# Nanobody substitutions at a mixed apolar and charged site on an amine oxidase

This site on an amine oxidase from Hypocreales asks a binder to cover apolar surface while accommodating the charges beside it. Leucine, isoleucine and phenylalanine side chains share the site with basic loop residues and a helical glutamate, and burying a charge without a partner is costly.

Target sequence, possibly one domain of the enzyme: MAFRTLSSRVIASSVLAALAAGGTYGFLVHRRISATDASKITIFDTTPDSFQQSLSVSEIVNARKHQQVEDSRFITLEIPPQHQHITDEVLLARFAKGYFGGLVLSPERILLKAIGLNLTKFTTIENQATVARFWSTKDLSDHKLPPLHSVLYGVFQVLDIKLPQKNDTKSQQGSTESYIDFGFGRDQRQFVGVHRFSVVRPNDRPPTGQRTVQIHRQSMTCNPTVNRPVGPGFLYHFHNIYAQLLFREAVAEVSVALNQVPEGV

Starting nanobody (VHH): QLQLVESGGGLVQAGGSLRLSCTASGSTLIMGWFRQGPGKEREFVASISVDDGDTYYADSVKGRFTISRDNAKNTLYLQMNSLKSEDTAVYYCAAWPDIYRPIGAYHWGKGTRVTVSS

Backbone model:
Amino acid sequence: MAFRTLSSRVIASSVLAALAAGGTYGFLVHRRISATDASKITIFDTTPDSFQQSLSVSEIVNARKHQQVEDSRFITLEIPPQHQHITDEVLLARFAKGYFGGLVLSPERILLKAIGLNLTKFTTIENQATVARFWSTKDLSDHKLPPLHSVLYGVFQVLDIKLPQKNDTKSQQGSTESYIDFGFGRDQRQFVGVHRFSVVRPNDRPPTGQRTVQIHRQSMTCNPTVNRPVGPGFLYHFHNIYAQLLFREAVAEVSVALNQVPEGV
Amino acid sequence: QLQLVESGGGLVQAGGSLRLSCTASGSTLIMGWFRQGPGKEREFVASISVDDGDTYYADSVKGRFTISRDNAKNTLYLQMNSLKSEDTAVYYCAAWPDIYRPIGAYHWGKGTRVTVSS
């Protein structure tokens, strides 16, 4: 009787605490993503040829050209006049901070830190023992991207970075793209992927004179060893929902940067 | 369906040693041990990478516990030395079979009880 009652009260308290934590988490996520208007996000189930032909996809992750699941999304943001000199690196660093350092990813981040081991390995990347490894959101800078080949939370490895060089004379006829690629998984197992975060500045000034920037997330996953579909189809729907939440929080972090007083760069 | 079967729990005197085993029925990426003491939440003890053999330990067990794996037998071990009364818990084998299941993805054994008498 008493032992059964104590056991039931412990179970009931644990369930109530879990529901309260889940409800609090859901509320906080909703608050953060509401800063990003979902109706302004354009979503595709394909990715551009430039991503498909990239080093990260074509040489590191999917060199065998196995079937893959793709998605991409972007939003166009206006750059306020006080931030006309904001660099692509700062935009990407804030986006990555919102994506990897935000609340949406926090359950996954907590689990990965508890494991404490590297889950990602690409055999084409040498010197794996010497790459920088980051386990804390404090390692995510407001203004600098993580270095090439560094690993976040044992999972997200920087595969490639493209930023404008100082004095870059880029073709004045074309828009410019800057990006960082994060790879995940093991190329000798059955699941790998890439997330590309990119910033695209159109070469045309809008009629209002207000500058804009597009922020893109492009993603693919595949089975690198066997040419077959990754995972059950219902997990694809959950991935799309999760990707949207991560994107909205990442954009919200960029929007915070665009509302701050510039540091005089 | 991945199955994990623990064995090796029992009663041992403080300062003694005990070895836990866990056999997995399928492919895994990370394996580890968690424990739950009386009235406590389940806590991490140690983990091992199946591919690389790299290990990671909770601070409370470093230097006393050793995690290892026999790949041929698909069996995980936890060698527990210099046991203390605070090591009394149900020990759970855990495995993470694939990276794309990061949240709540651990598969759990039913646990094996370890009691350390003072």
């Amino acid at each position: 009787m008493a032992f059964r009652t104590l056991s039931s009260r412990v179970i009931a308290s644990s369930v109530l605490a879990a529901l309260a934590a889940g409800g609090t988490y859901g509320f906080l996520v909703h608050r953060r993503i509401s800063a990003t208007d979902a109706s302004k996000i354009t979503i595709f189930d394909t990715t551009p040829d430039s991503f498909q032909q990239s080093l990260s996809v074509s040489e590191i992750v999917n060199a065998r050209k196995h079937q893959q699941v793709e998605d991409s999304r972007f939003i166009t943001l206006e750059i306020p006049p006080q931030h006309q000199h904001i660099t692509d690196e700062v935009l990407l660093a804030r986006f990555a901070k919102g994506y990897f350092g935000g609340l949406v990813l926090s359950p996954e981040r907590i689990l990965l830190k508890a494991i404490g081991l590297n889950l990602t390995k690409f055999t084409t990347i040498e010197n794996q023992a010497t790459v920088a490894r980051f386990w804390s959101t404090k390692d995510l800078s407001d203004h600098k991207l993580p270095p090439l080949h560094s690993v976040l939370y044992g999972v997200f490895q920087v595969l490639d970075i493209k930023l404008p060089q100082k004095n870059d004379t880029k073709s004045q006829q074309g828009s410019t793209e800057s990006y960082i690629d994060f790879g995940f998984g093991r190329d000798q197992r059955q699941f790998v992927g890439v997330h590309r975060f990119s910033v695209v500045r159109p070469n045309d000034r809008p009629p209002t004179g207000q500058r804009t920037v597009q922020i893109h997330r492009q993603s693919m996953t595949c089975n690198p060893t066997v040419n077959r579909p990754v995972g059950p189809g219902f997990l694809y729907h959950f991935h799309n929902i999760y990707a949207q939440l991560l994107f909205r929080e990442a954009v919200a972090e960029v929007s915070v940067a665009l509302n701050q007083v510039p540091e005089g760069v | 369906q991945l199955q994990l079967v623990e064995s090796g729990g029992g009663l041992v005197q403080a300062g003694g040693s005990l070895r836990l085993s866990c056999t997995a029925s399928g492919s895994t990426l990370i394996m580890g041990w968690f424990r739950q003491g009386p009235g406590k939440e389940r806590e991490f003890v140690a983990s091992i990478s199946v591919d690389d053999g790299d290990t990671y330990y909770a601070d409370s067990v470093k230097g006393r516990f050793t995690i290892s794996r026999d790949n041929a037998k698909n069996t995980l071990y936890l060698q527990m030395n210099s046991l203390k009364s605070e090591d009394t818990a149900v020990y759970y084998c855990a495995a993470w079979p694939d990276i794309y299941r990061p949240i709540g993805a651990y598969h759990w054994g039913k646990g094996t009880r370890v009691t350390v008498s003072s």

All structures and binding outcomes here come from computation, and none has been measured. The variants form a ranked series in which each step is compared with the parent, the best design so far. Numbering is sequential along each chain and follows no antibody scheme. All substitutions are in the binder.

## Step 1: I30Y

Binder Ile30 rests against target Leu117 and Leu119. I30Y is predicted to be a large setback, and the parent stays. The variant has no reliable bound structure, but a plausible explanation is that a large ring with a polar hydroxyl fits poorly where a compact aliphatic group meets the leucines.

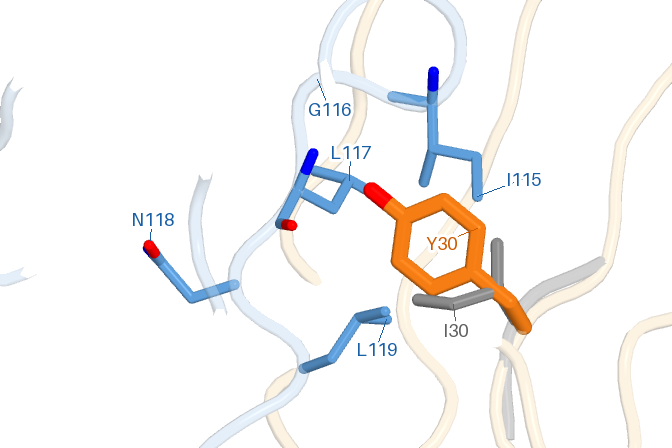
I30Y laid onto the parent's pose near target Leu117 and Leu119, with the old side chain gray, the new one orange and target residues blue. Only one of the repeated predictions is pictured each time, with dashes for its possible hydrogen bonds; some don't hold up in repeat predictions, and the text doesn't count them.

## Step 2: S49M and D51Y

Binder Ser49 grazes target Leu117 and Arg186, while binder Asp51 lies against target Arg186 and forms salt bridges with it and Arg189. With S49M and D51Y, predicted binding deteriorates sharply, and neither is kept. No dependable pose emerges. Lost charge pairing is a likely cause, although added bulk at either position may contribute.

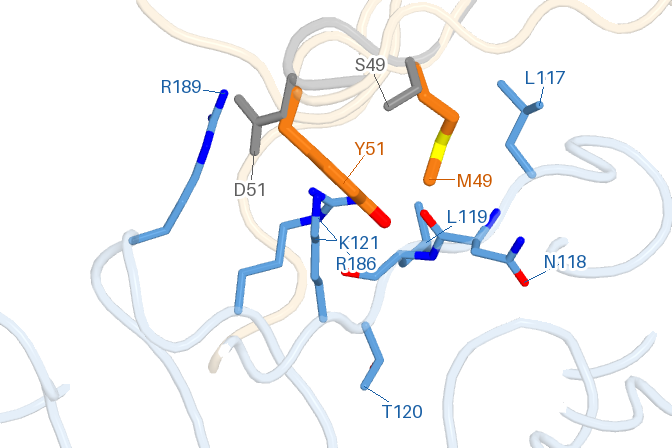
S49M and D51Y laid onto the parent's pose near target Leu117, Arg186 and Arg189.

## Step 3: T28Q and I99Y

The backbone of binder Thr28 hydrogen bonds to target Arg189, and binder Ile99 sits against target Leu119, Val155, Gly185 and Phe191. The T28Q and I99Y variant is modelled as a much weaker binder and is dropped. Its placement is uncertain. Glutamine can offer the same backbone bond, so crowding by tyrosine is the more natural suspect, though the two are not separated.

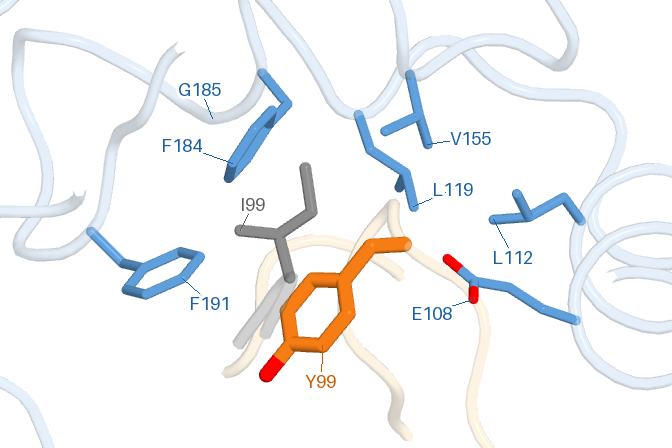
I99Y laid onto the parent's pose among target Leu119, Val155, Gly185 and Phe191.

## Step 4: L29G and I99V

Binder Leu29 contacts target Leu119, Arg186 and Arg189, and binder Ile99 occupies the apolar patch around target Val155 and Phe191. L29G with I99V is expected to be a large setback, so the parent stands. The complex cannot be modelled with confidence. Both substitutions remove apolar surface, and glycine may also loosen its loop.

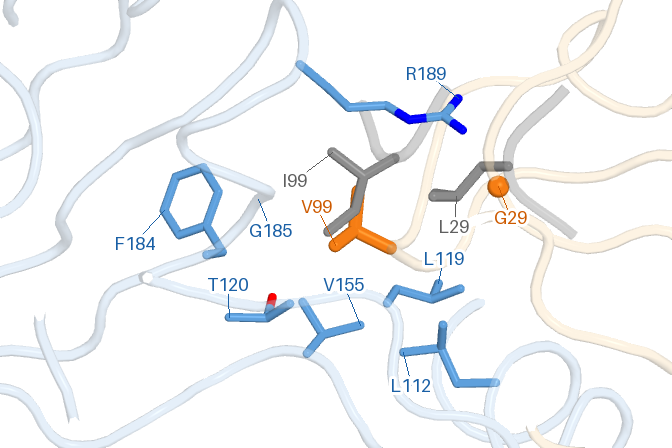
L29G and I99V laid onto the parent's pose near target Leu119, Val155 and Arg189.

## Step 5: D51Q

D51Q puts a neutral amide in place of the binder carboxylate that pairs with target Arg186 and Arg189. Relative to the parent, computed binding deteriorates greatly, and the substitution is discarded. No trustworthy pose results. Because this change comes alone, it suggests that negative charge matters here, although glutamine is also longer than aspartate.

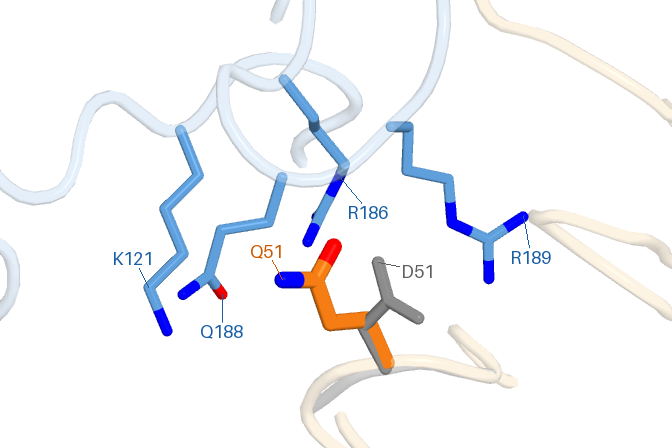
D51Q laid onto the parent's pose beside target Lys121, Arg186 and Arg189.

## Step 6: L29G and I103R

Binder Leu29 lies against target Leu119, Arg186 and Arg189, and binder Ile103 against target Pro107 and Glu108. The L29G and I103R variant is predicted to bind far more weakly and is not retained. Its binding mode is unresolved, so any pairing of arginine with the target glutamate is unknown. The recurrence of L29G casts suspicion on the missing leucine without isolating it.

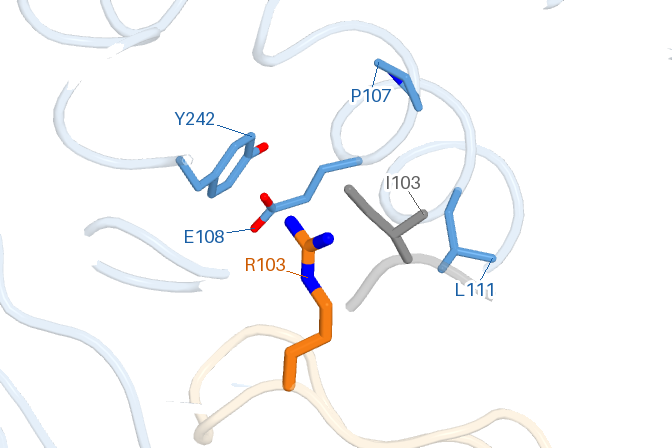
I103R laid onto the parent's pose near target Pro107, Glu108 and Tyr242.

## Step 7: W96T

Binder Trp96 covers target Leu111, Leu112, Ile115 and Leu119. W96T is likely a wash for predicted binding, and the parent stays. Binder Thr96 makes no lasting target contact. Elsewhere, binder Ser47 gains contact with target Leu117, and binder Asp51 stops packing against target Arg186. The indole apparently contributes little net benefit despite the surface it covers.

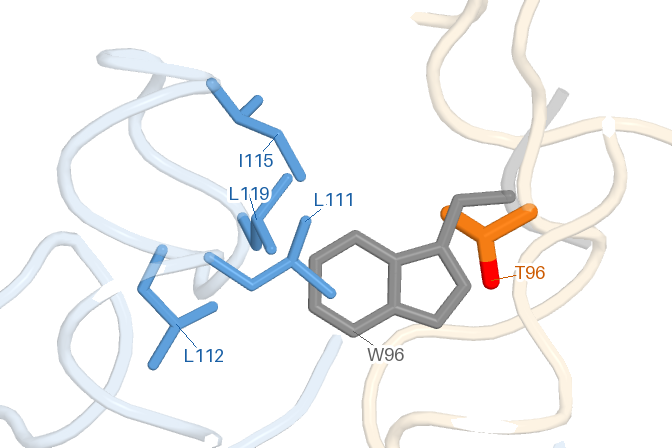
W96T beside target Leu111, Leu112, Ile115 and Leu119.

## Step 8: S49N and I99A

Binder Ser49 only brushes target Leu117 and Arg186, whereas binder Ile99 meets target Leu119, Val155, Gly185 and Phe191. With S49N and I99A, predicted binding improves, and this variant becomes the parent.

Binder Asn49 hydrogen bonds to the backbone of target Asn118, and binder Ala99 settles against target Gly185 and Arg186. Contact with target Phe191 passes from binder Tyr100 to Arg101, and binder Asp51 loses its packing against target Arg186. The new hydrogen bond, a reseating of the loop around alanine, or both could explain the gain.

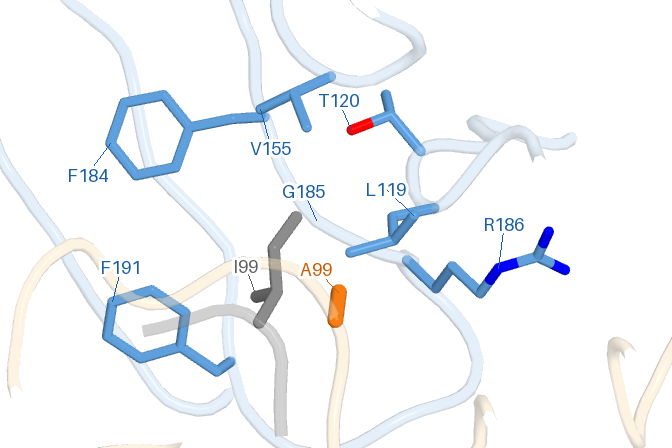
I99A near target Leu119, Gly185, Arg186 and Phe191.

## Step 9: N49Y and W96M

In the new parent, binder Asn49 bonds to the backbone of target Asn118, and binder Trp96 touches target Leu111 and Ile115. The N49Y and W96M variant is a far weaker binder in the model and is set aside. It has no well-defined pose. Since position 96 tolerates threonine, the likelier cause is tyrosine at 49, which removes the amide and may crowd the target loop.

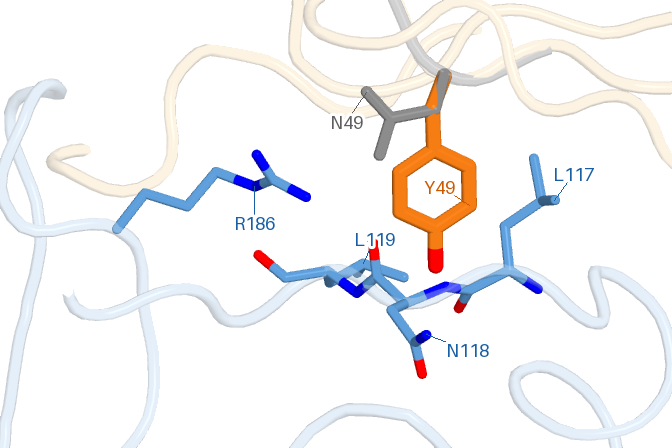
N49Y laid onto the parent's pose beside target Leu117, Asn118 and Arg186.

## Step 10: P97T and R101S

Binder Pro97 skims target Arg189, while binder Arg101 lies on target Phe191 and hydrogen bonds to the backbone of target Val230. P97T with R101S is predicted to be a wash, and neither is carried forward. Binder Thr97 still skims target Arg189, and binder Ser101 just reaches target Glu108. New contacts from binder Tyr100 to target Phe191 and binder Tyr106 to target Ile115 may offset the lost arginine.

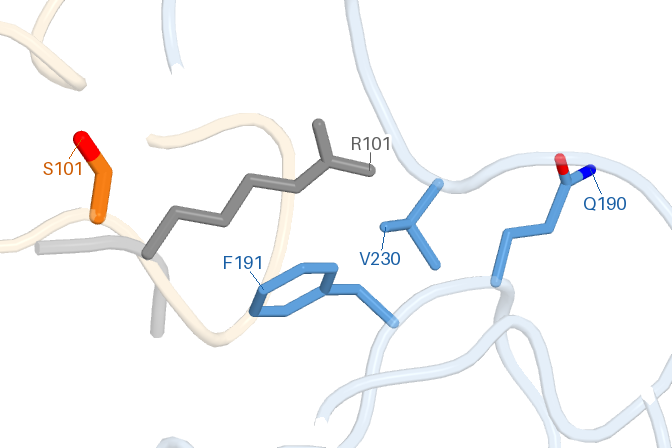
R101S near target Gln190, Phe191 and Val230.

## Step 11: A105N

Binder Ala105 has no persistent contact with the target. With A105N, modelled binding improves, and the substitution joins the parent. Binder Asn105 also makes no stable contact, but the backbone of binder Ile103 gains a hydrogen bond to target Glu108. An indirect effect on loop shape is possible, since contacts at position 105 do not explain the result.

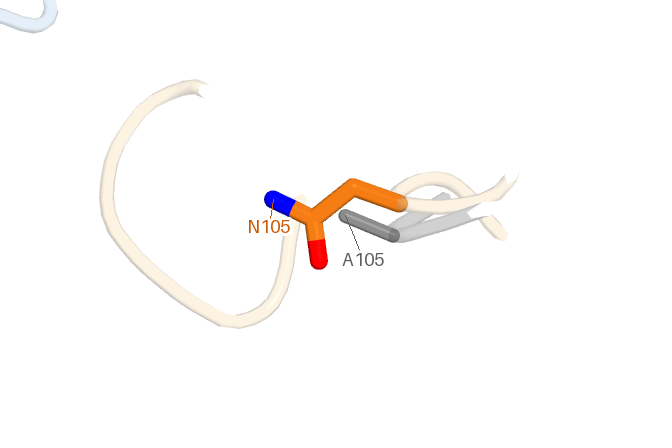
A105N, with no target residue close enough to be drawn.

## Step 12: I103L

Binder Ile103 now touches target Glu108, Phe238 and Tyr242, and its backbone bonds to the glutamate. The I103L variant is predicted to be a roughly equivalent binder, so isoleucine stays. Leucine keeps the backbone bond and the contact with target Tyr242, while binder Pro102 gains packing against target Phe191 and a backbone hydrogen bond to target His239. The two isomers seem to serve similarly here.

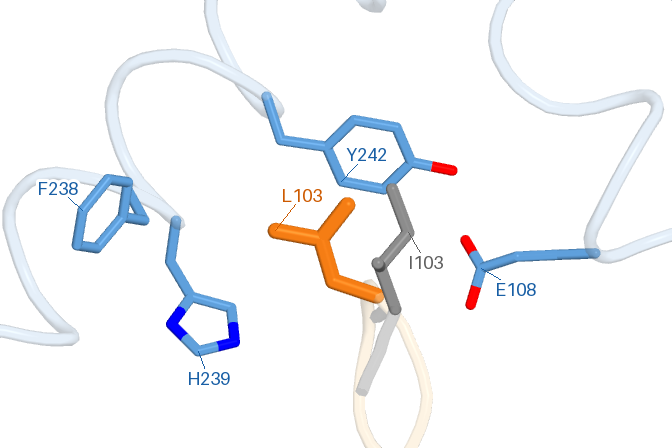
I103L among target Glu108, Phe238, His239 and Tyr242.

## Step 13: D51Q and I103H

Binder Asp51 pairs with target Arg186 and Arg189, and binder Ile103 engages target Glu108, Phe238 and Tyr242. D51Q with I103H is computed to be a large setback, and both are dropped. No convincing complex forms in the model. D51Q alone is strongly unfavorable in step 5 and could account for this, leaving the effect of histidine unknown.

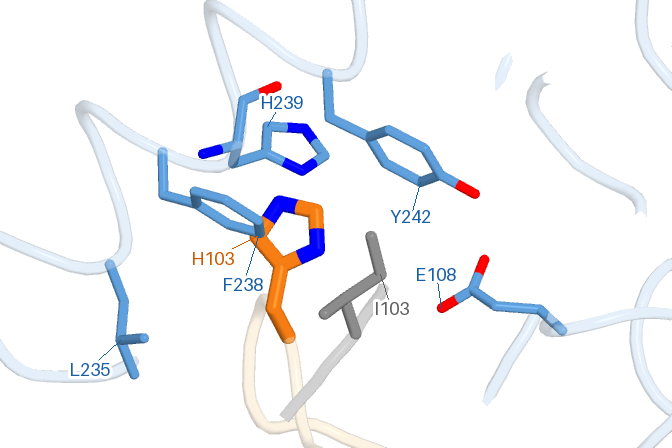
I103H laid onto the parent's pose near target Glu108, Phe238 and Tyr242.

## Step 14: W96L

Binder Trp96 rests on target Leu111 and Ile115. With W96L, expected binding persists about unchanged, and the parent is retained. Binder Leu96 makes only marginal contact with target Leu119, and binder Asp52 loses its salt bridge to target Lys121. As with threonine, the result suggests that the large aromatic ring is dispensable.

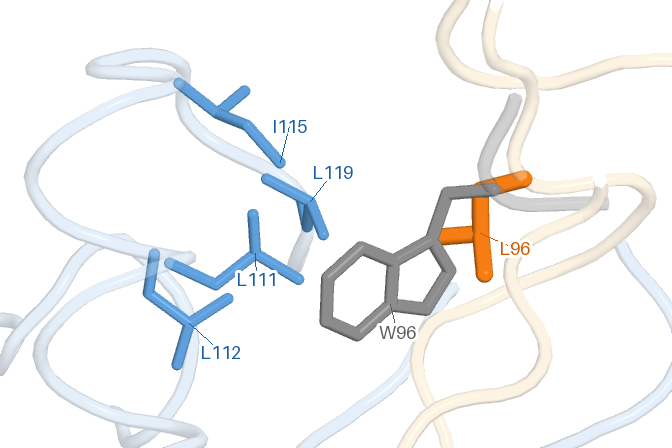
W96L beside target Leu111, Ile115 and Leu119.

## Step 15: L29Y and Y100D

Binder Leu29 lies along target Arg186 and Arg189. Binder Tyr100 hydrogen bonds to target Glu108 and packs against it and target Leu112, Val155 and Phe156. The L29Y and Y100D variant is predicted to be a much weaker binder and is discarded. It cannot be placed reliably. Aspartate would bring negative charge into apolar surroundings near a glutamate, a probable penalty, though tyrosine at 29 may also fit poorly.

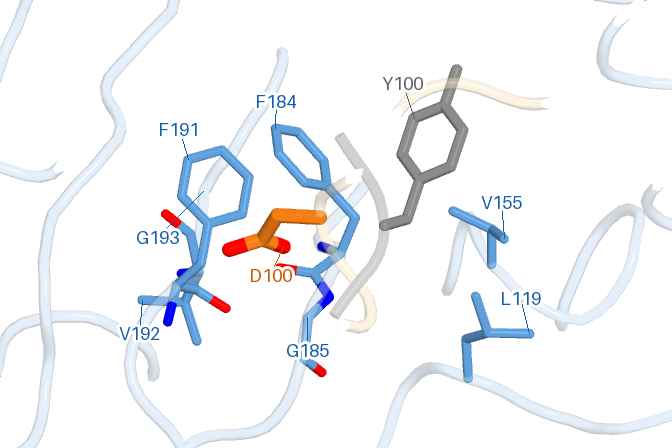
Y100D laid onto the parent's pose near target Val155, Phe184 and Phe191.

## Step 16: R101M

Binder Arg101 contacts target Phe191 and bonds to the backbone of target Val230. R101M is a wash in the prediction, so arginine stays. Methionine lies against target Phe238. Binder Ala99, Tyr100 and Ile103 gain contacts with target Leu119, Phe191 and Pro107, respectively, while the tyrosine loses its hydrogen bond to target Glu108 and its packing against target Val155 and Phe156. As in step 10, the loop appears to exchange contacts at little cost.

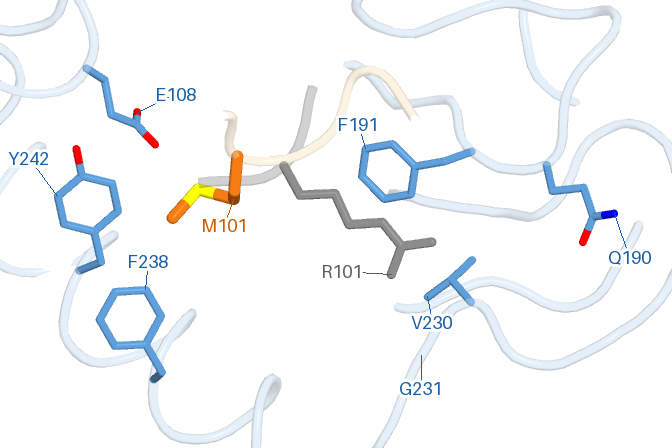
R101M near target Phe191, Val230 and Phe238.

## Step 17: D51E and W96A

Binder Asp51 forms salt bridges with target Arg186 and Arg189, and binder Trp96 touches target Leu111 and Ile115. With D51E and W96A, predicted binding improves, and both are kept.

Binder Glu51 preserves the salt bridges, while binder Ala96 has no sustained target contact. Binder Tyr56, Asp98 and Ala99 gain contacts with target Ala114, Phe191 and Leu119, respectively. Binder Ile30 and Tyr56 stop packing against target Leu117, and binder Asp52 loses its salt bridge to target Lys121. The longer acid and the smaller residue at 96 may let the binder seat differently, but neither can be credited alone.

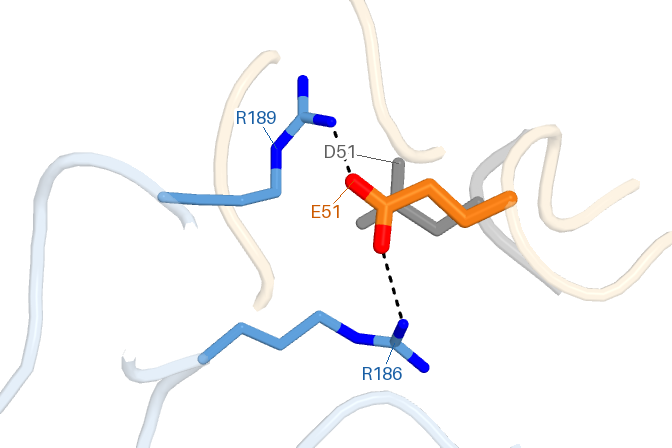
D51E beside target Arg186 and Arg189.

## The design with S49N, D51E, W96A, I99A and A105N

The step 17 variant is the best of the series. It is predicted to bind far better than the start, and its interface is modelled with confidence.

Final sequence: QLQLVESGGGLVQAGGSLRLSCTASGSTLIMGWFRQGPGKEREFVASINVEDGDTYYADSVKGRFTISRDNAKNTLYLQMNSLKSEDTAVYYCAAAPDAYRPIGNYHWGKGTRVTVSS

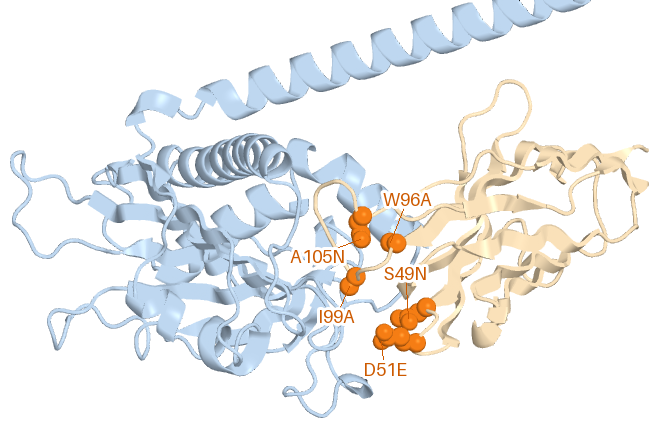
The whole final complex, with the target pale blue, the binder pale orange and the side chains that differ from the start as orange spheres.

## What this target wants from a binder

The predictions most clearly favor an acid at binder position 51, facing target Arg186 and Arg189. Aspartate and glutamate both pair with these arginines, whereas every variant with a neutral residue there ranks far lower. Nearby, they favor aliphatic residues at binder positions 29 and 30, against the arginines and target Leu119, although only position 30 is tested alone. Asparagine at 49, reaching the backbone of target Asn118, is favored together with alanine at 99.

In the final model, binder Phe44, Ser47, Tyr56 and Tyr106 surround target Ile115. Binder Tyr100 suits a mixed patch, hydrogen bonding to target Glu108 while lying against target Val155, Phe156 and Phe184. Binder position 103 accepts isoleucine or leucine, 101 need not be charged, and 96 needs no large side chain. Asparagine is favored at 105, apparently indirectly.

The predictions argue against neutralizing position 51 or placing tyrosine at 30. Less certainly, because the evidence comes from paired substitutions, they also disfavor glycine or tyrosine at 29, bulky residues at 49, tyrosine at 99 and aspartate at 100.